Substitutions in a minibinder against a TlpA family protein disulfide reductase

The target was a TlpA family protein disulfide reductase from Propionibacteriales.

Target sequence: MSQRWRCRIALAGAALLTAACTGTGSSASSEPYRFHTRDASVRVDSPQLRKQKAAAGIESCPVTQRTSPATGGSRPGGSLPDVTLPCLGGGPDVNLSGLRGTPLVLNFWSQTCGPCRAESPLFQQVHEAAGNRVRVLGIDWQDPRPAYAIGFADELGLTYPQIADPDGATRAPMRITALPVTVLVDAHGQIVHTEFGAVDSVEELATLIDDQLGVPVATGLR

Starting binder sequence: GKVKISEIEVYEDRTDGKIIARVYSDLGIWHVEIKSEEIAKKLLKMKENYDEGSDFEELLKLL

Predicted complex (target, then binder):
Amino acid sequence: MSQRWRCRIALAGAALLTAACTGTGSSASSEPYRFHTRDASVRVDSPQLRKQKAAAGIESCPVTQRTSPATGGSRPGGSLPDVTLPCLGGGPDVNLSGLRGTPLVLNFWSQTCGPCRAESPLFQQVHEAAGNRVRVLGIDWQDPRPAYAIGFADELGLTYPQIADPDGATRAPMRITALPVTVLVDAHGQIVHTEFGAVDSVEELATLIDDQLGVPVATGLR
Amino acid sequence: GKVKISEIEVYEDRTDGKIIARVYSDLGIWHVEIKSEEIAKKLLKMKENYDEGSDFEELLKLL
Repeated sequence: MSQRWRCRIALAGAALLTAACTGTGSSASSEPYRFHTRDASVRVDSPQLRKQKAAAGIESCPVTQRTSPATGGSRPGGSLPDVTLPCLGGGPDVNLSGLRGTPLVLNFWSQTCGPCRAESPLFQQVHEAAGNRVRVLGIDWQDPRPAYAIGFADELGLTYPQIADPDGATRAPMRITALPVTVLVDAHGQIVHTEFGAVDSVEELATLIDDQLGVPVATGLR
Repeated sequence: GKVKISEIEVYEDRTDGKIIARVYSDLGIWHVEIKSEEIAKKLLKMKENYDEGSDFEELLKLL
């Protein structure tokens, strides 16, 4: 009776201090984390998320069709993969292989990533300056909190489209090993450059885009 | 250099079954495939005994 009572006190709060519920003897495991699976579904589209996205002014994701990866004249980074991802906060799904016709800047981020927060406004400046000469797309990567991710974009004034990859489906085929990462893609869907780590200025980002994609971007910052 | 680690998460990737260490730092978030349970346990103990600025070099030796 008393032992079962002490195990249930963890539900009631603090009176017997939390150690009584888990410390029945030899339970002094020092492991701070257990293995977990990320098999819990993360929904990035709901009526509430759609309202939040609309209020934030985030543009809709592009409509795409699945396209076979280019095989001729392959570049060292390969092609954008045949992976379909949901649009953050609702909208059309995006198949990455269908992102063709315009040079592309993909920015991988997560709302818990401090350096991602620091660099993201630079991508907004490129989005505003480049018009239709280069497309800027965000990928909210393995973020279990889509409402917080939309809040991140809203707080920073990010209006370019945001794709979600809650399961990390891009990890293996695109070799995403760190955040932030920026992937530059030519108009044929070929990955021409992957930049690991935060960019430090809009001038650095614009130079990278011009060097790798041949698209000059006027930053207004000189 | 001086890299501060704030959290380490170890999980199984649903898309391919690999065990991944997700390392949160002041330079960004690293995702590293782990080949053994023994390395995963060491990473979790480093988080428990975390000492800012020193753990990154030890982490890199495990990876």

All structures and outcomes described here were computed, and none has been tested experimentally.

The first variant combined L27Y, G28T and K47Y. Binder L27, in a loop, and G28, on strand 3, grazed target P115, L179 and P180, while K47 on the helix rested against target Y33. Together, these substitutions were predicted to disfavor binding, so the start remained the working design. No reliable pose emerged to show which was responsible.

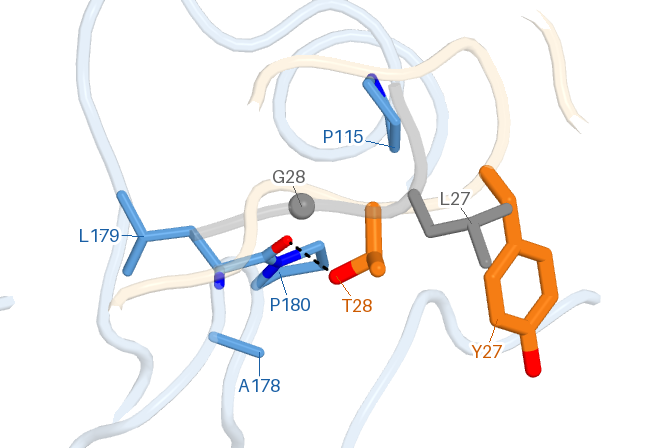
G28T and L27Y near target P115, L179 and P180, with old side chains gray, new ones orange and target residues blue. Each close-up shows one of several predicted models, with close polar atoms joined by dashes; the text counts only contacts that most of the models share.

Next came I29F on strand 3, where the isoleucine packed against target C113 and L179 and hydrogen-bonded to L179 backbone to backbone. Introducing it lowered the predicted affinity. The binder could not be placed with confidence, but the ring may be too bulky for this site.

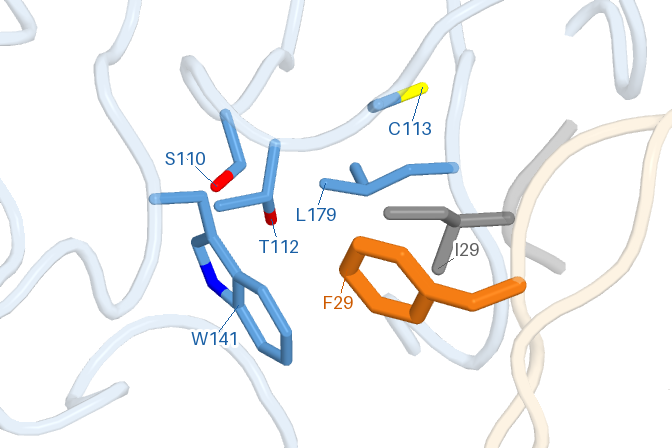
I29F beside target C113, W141 and L179.

E12K, D16E and Y24R were made together. Binder E12 paired with the backbone of target H36, D16 formed a salt bridge with target R171, and Y24 brushed target T112. This variant fell far short of the working design in modelled binding. Its pose was uncertain, leaving both the charge reversal and a disturbed salt bridge among the possible causes.

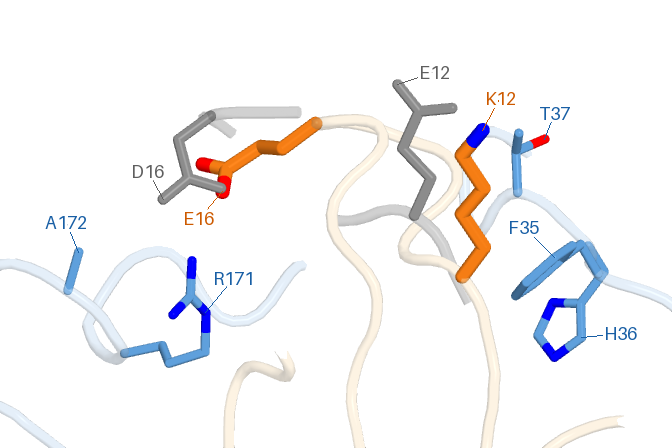
E12K and D16E, overlaid on the earlier pose, near target H36 and R171.

Another variant paired E7Q with H31W. Binder E7 had no stable contact, whereas H31 on strand 3 lay against target W141, T177 and L179 and paired with the T177 backbone. Predicted binding held about steady, and the working design was kept. The tryptophan preserved those contacts and added target Q142 and A178, and a shift in pose brought binder A40 onto target Y33. However, binder E9 lost its salt bridge to target R38, and binder R22 its hydrogen bond to the Q142 backbone, so gains and losses may have cancelled.

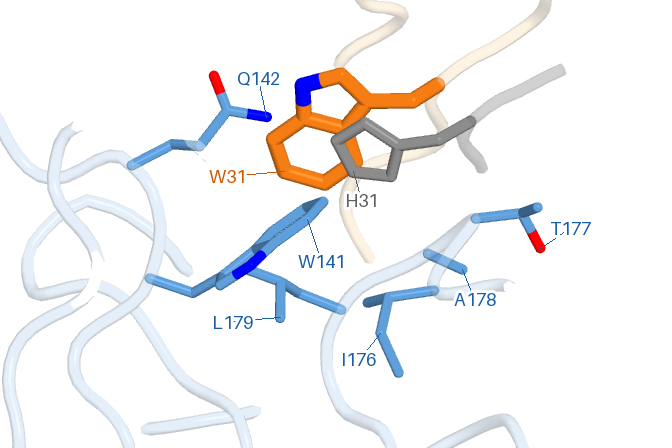
H31W among target W141, Q142, T177, A178 and L179.

R14Y replaced a loop arginine that packed against target R38, D39 and D167, hydrogen-bonding to the D39 backbone and forming a salt bridge with D167. The modelled interaction lost strength against the working design. There was no dependable pose, though removing a positive charge beside these aspartates was a plausible cause.

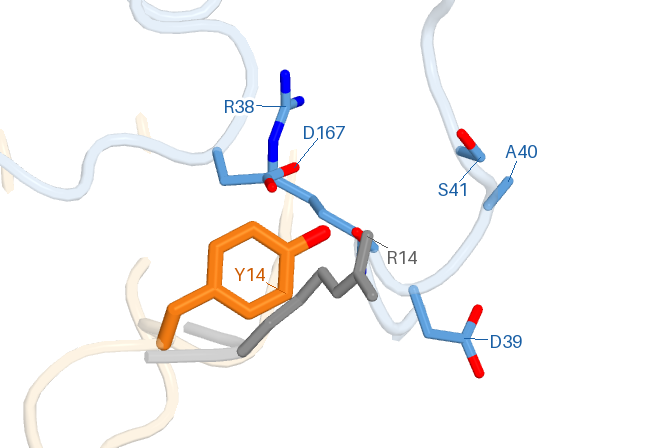
R14Y, superimposed on the earlier pose, near target R38, D39 and D167.

E7R, E12D and R14E changed the binder's noncontacting E7, its backbone partner for target H36, and its salt bridge partner for target D167. Predicted binding was greatly diminished. The complex was poorly defined; glutamate at position 14 might repel the target's aspartates, but its effect was not isolated.

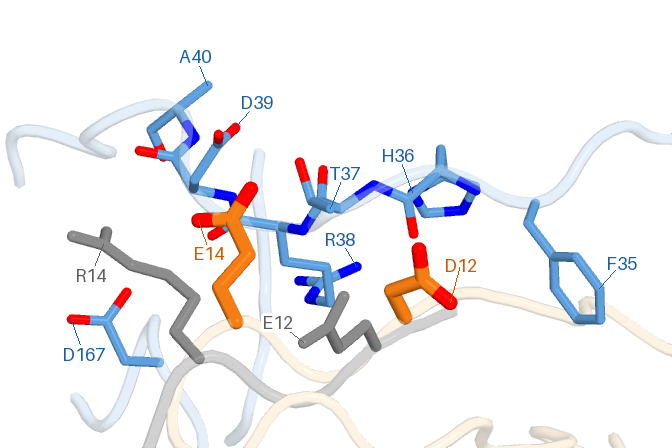
R14E and E12D, laid onto the earlier pose, near target H36, D39 and D167.

The next set was D16K, I20Q and D26E. Binder D16 and I20 both met target R171, through a salt bridge and packing respectively, and D26 skimmed target P115. The combination strongly disfavored binding in the prediction. With no trustworthy pose, repulsion between the new lysine and R171 remained only a reasonable guess.

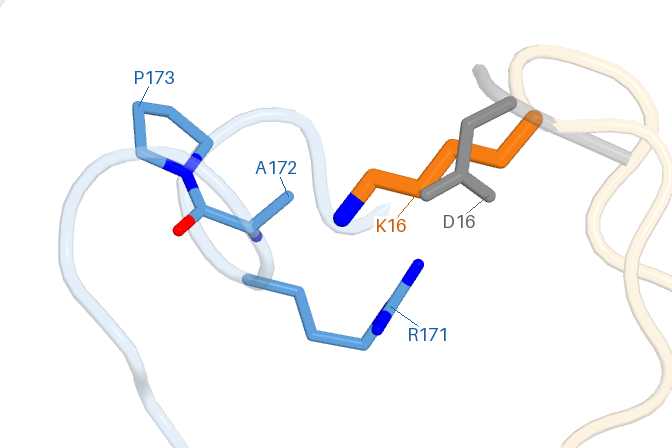
D16K, overlaid on the earlier pose, beside target R171, A172 and P173.

I29V shortened the side chain lying on target C113 and L179, and came with E37V, at a helix position without lasting target contact. Introducing the pair lowered the computed affinity. The placement was uncertain, but valine may underfill the space that isoleucine occupied, although E37V could also have contributed.

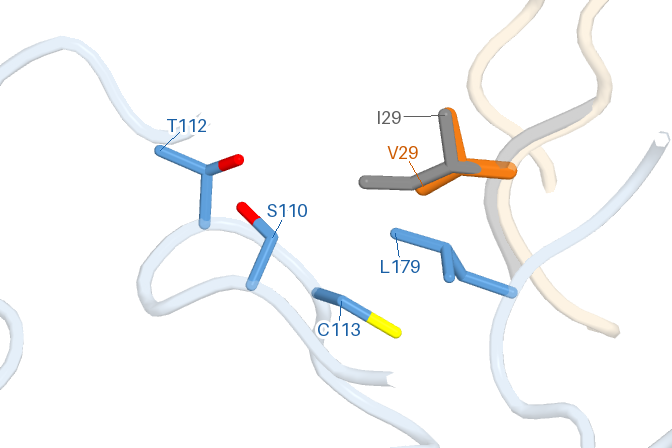
I29V beside target T112, C113 and L179.

E9K, Y11S and R14K all altered residues touching target R38. Binder E9 formed a salt bridge with it and leaned on target H36, Y11 also hydrogen-bonded to target Q142, and R14 reached target D39 and D167. The binder carrying these substitutions underperformed the working design in predicted binding. No convincing pose resulted, though trading an acid for a base and removing a ring could both have been costly beside R38.

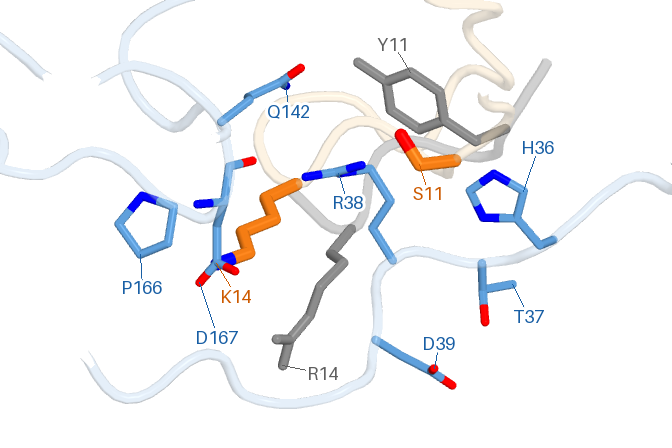
R14K and Y11S, placed on the earlier pose, near target R38, Q142 and D167.

E9R, R14W and E48M replaced the binder's salt bridge partners for target R38 and D167, along with a helix glutamate resting on target P32. With these, modelled binding weakened sharply. The new contacts could not be established, but the loss of complementary charges may have mattered.

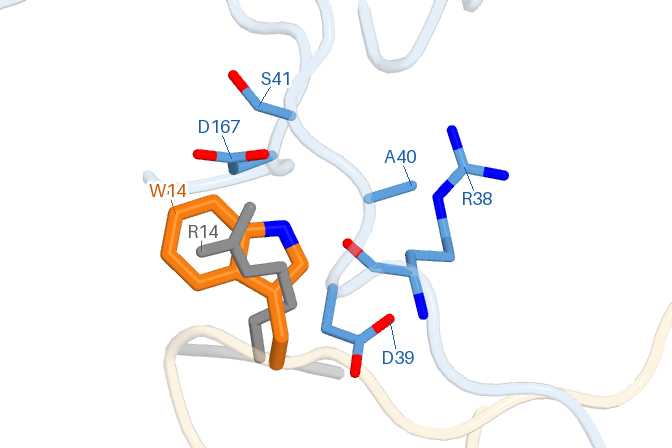
R14W, superimposed on the earlier pose, near target R38, D39 and D167.

R22S, G28L and W30N fell on strands 2 and 3. Binder R22 packed against and hydrogen-bonded to target Q142, close to the like charge of target R38; G28 lightly touched target P115, L179 and P180; and W30 covered target A178. The predicted interaction lost much of its strength. The pose was unreliable, so lost hydrogen bonds, crowding by leucine and reduced packing all remained candidates.

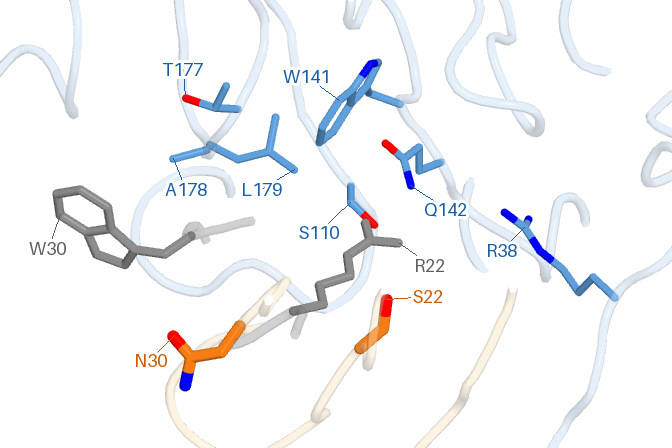
R22S and W30N near target R38, Q142 and A178.

I29K put a charge in place of the isoleucine against target C113 and L179. Computed binding was severely diminished. No clear pose was obtained, but burying lysine against nonpolar groups would be costly. Taken with phenylalanine and valine, this suggested a site selective for both hydrophobicity and shape.

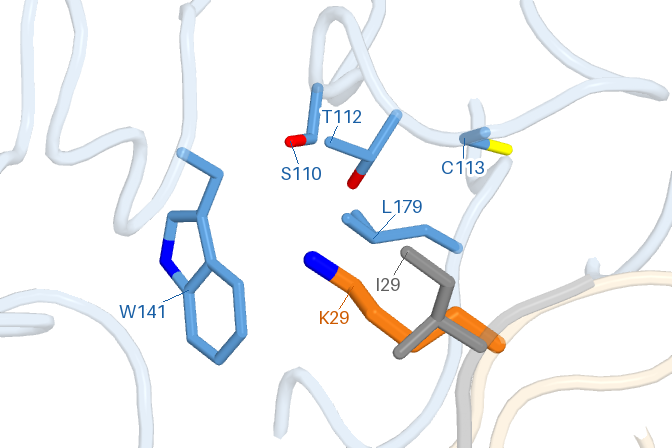
I29K, laid onto the earlier pose, beside target C113, W141 and L179.

H31F changed only the histidine that lay against target W141, T177 and L179. The substitution was predicted to favor binding strongly, and this variant became the working design. The phenylalanine kept those contacts, including the backbone bond to T177, and added target A178. As the pose shifted, binder L63 reached T177, while binder E9, Y11 and R22 lost their interactions with target R38, including the potentially repulsive one from R22. A nonpolar ring probably suited this patch better than histidine, and may have been easier to accommodate than tryptophan.

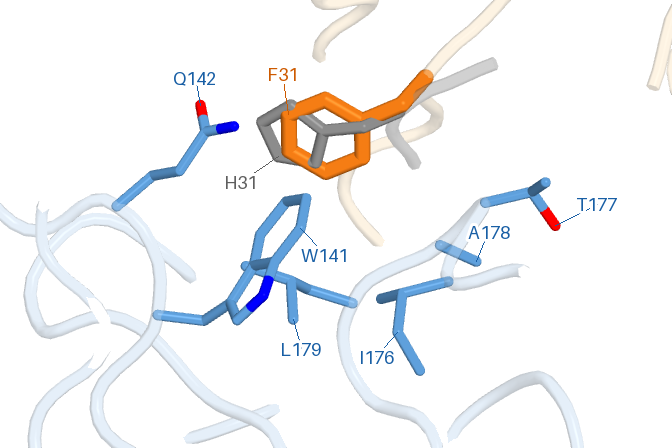
H31F, with the old binder laid onto the new pose, among target W141, T177, A178 and L179.

On that background came E9R, I34R and L63K. Binder E9 now only grazed target R34, binder I34 in a loop had no stable contact, and L63 rested on target T177. Introducing them greatly lowered the predicted affinity, and they were dropped. The pose moved and binder E37 met target F35, but none of the new side chains held a contact. Losing the leucine packing, or adding positive charge against an arginine-bearing surface, might explain the decline.

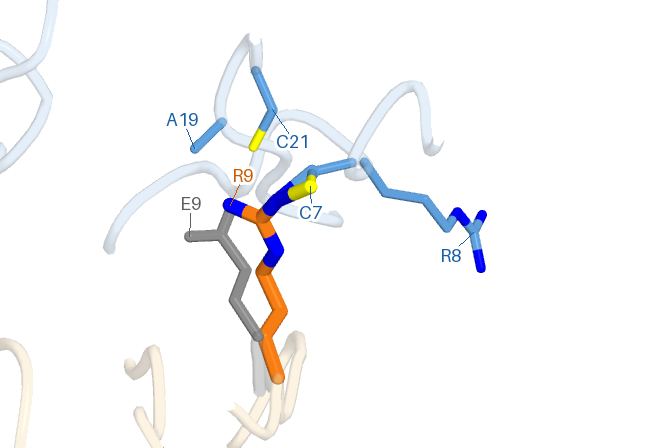
E9R, with the old binder laid onto the new pose, shown with target C7, R8, A19 and C21.

V10F, I19R and W30F spanned strands 1 to 3. Binder V10 packed against target Y33 and F35 and paired with the backbone of target R34 and H36; I19 had no persistent contact; and W30 sat on target A178. This variant outperformed the working design in modelled binding and replaced it. F10 kept the packing and the H36 bond, though not the R34 bond, R19 reached target F35, and F30 stayed on A178. In the shifted pose, binder I34 also met F35, and binder E12 and R14 gained hydrogen bonds to the target backbone at H36 and R38, respectively. Fuller packing around F35 may have helped, but no substitution could be credited alone.

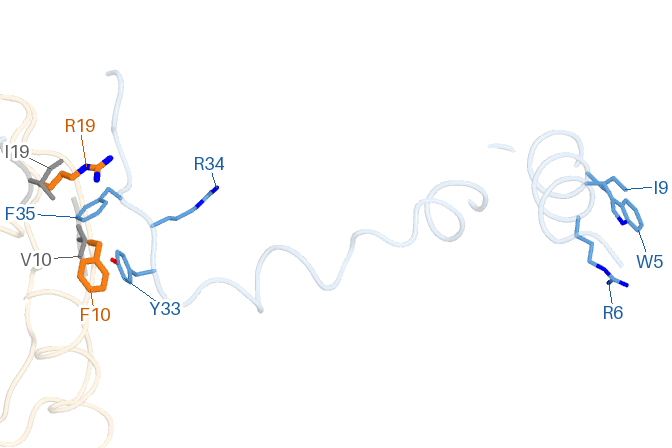
V10F and I19R near target Y33, R34 and F35.

R14K and I20R were then combined. Binder R14 hydrogen-bonded to the backbone of target R38 and D39, packed against target R38 and A40, and formed a salt bridge with target D167; I20 lay against target R171. With this pair, predicted binding improved, and both were kept. K14 made only glancing contacts, and R20 packed against R171 despite their like charges. Binder T15 gained a hydrogen bond to R171, while binder Y11 lost its bond to target Q142. These contacts did not readily explain the improvement.

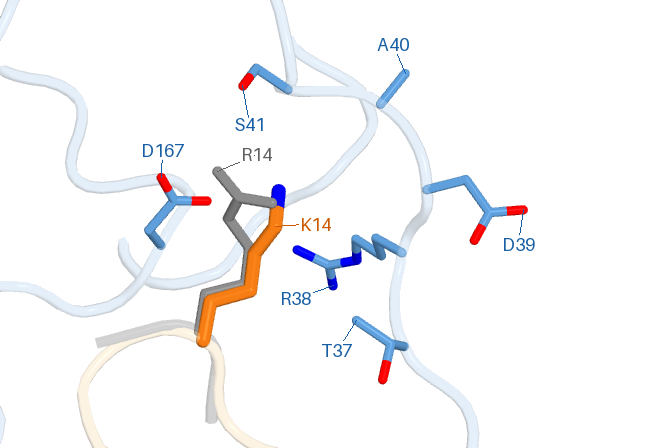
R14K near target R38, D39, A40 and D167.

The best design overall carried V10F, R14K, I19R, I20R, W30F and H31F. It ranked far above the start in predicted binding, with a confidently modelled interface.

Final binder sequence: GKVKISEIEFYEDKTDGKRRARVYSDLGIFFVEIKSEEIAKKLLKMKENYDEGSDFEELLKLL

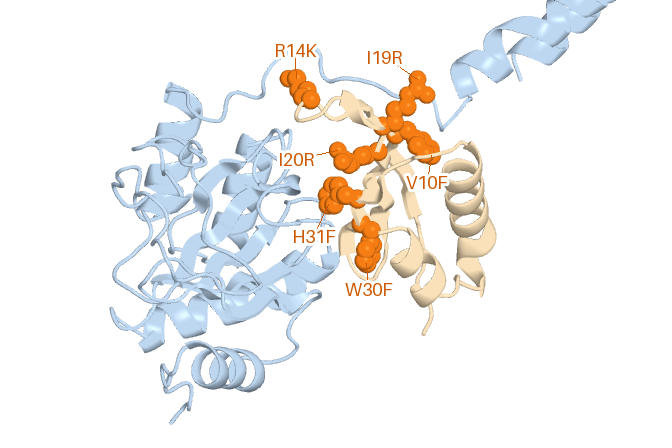
The final complex, with the target pale blue, the binder pale orange and side chains that differ from the start as orange spheres.

Overall, the predictions favored a binder that paired its strands with the target backbone, through positions 10 and 12 at target H36 and positions 29 and 31 at target L179 and T177. The clearest side-chain preferences were phenylalanine at 31, beside target W141, and isoleucine at 29. Binder F10, R19 and F30 were favored as a group, with F30 on target A178, and the other two joining binder I34, A40 and L44 around target P32, Y33 and F35. Among the polar contacts, the best design held target R171 with acidic D13 and D16, the hydrogen-bonding T15 and the packing of R20, and reached target Q142 with R22. Position 14 was basic in every favored design, although its salt bridge appeared dispensable.

The predictions argued against a bulky ring or a positive charge at binder position 29, and against tyrosine at 14. Less certainly, since the evidence came from combined substitutions, they disfavored shortening I29, enlarging G28, and reversing the charges at positions 9, 12, 14 and 16.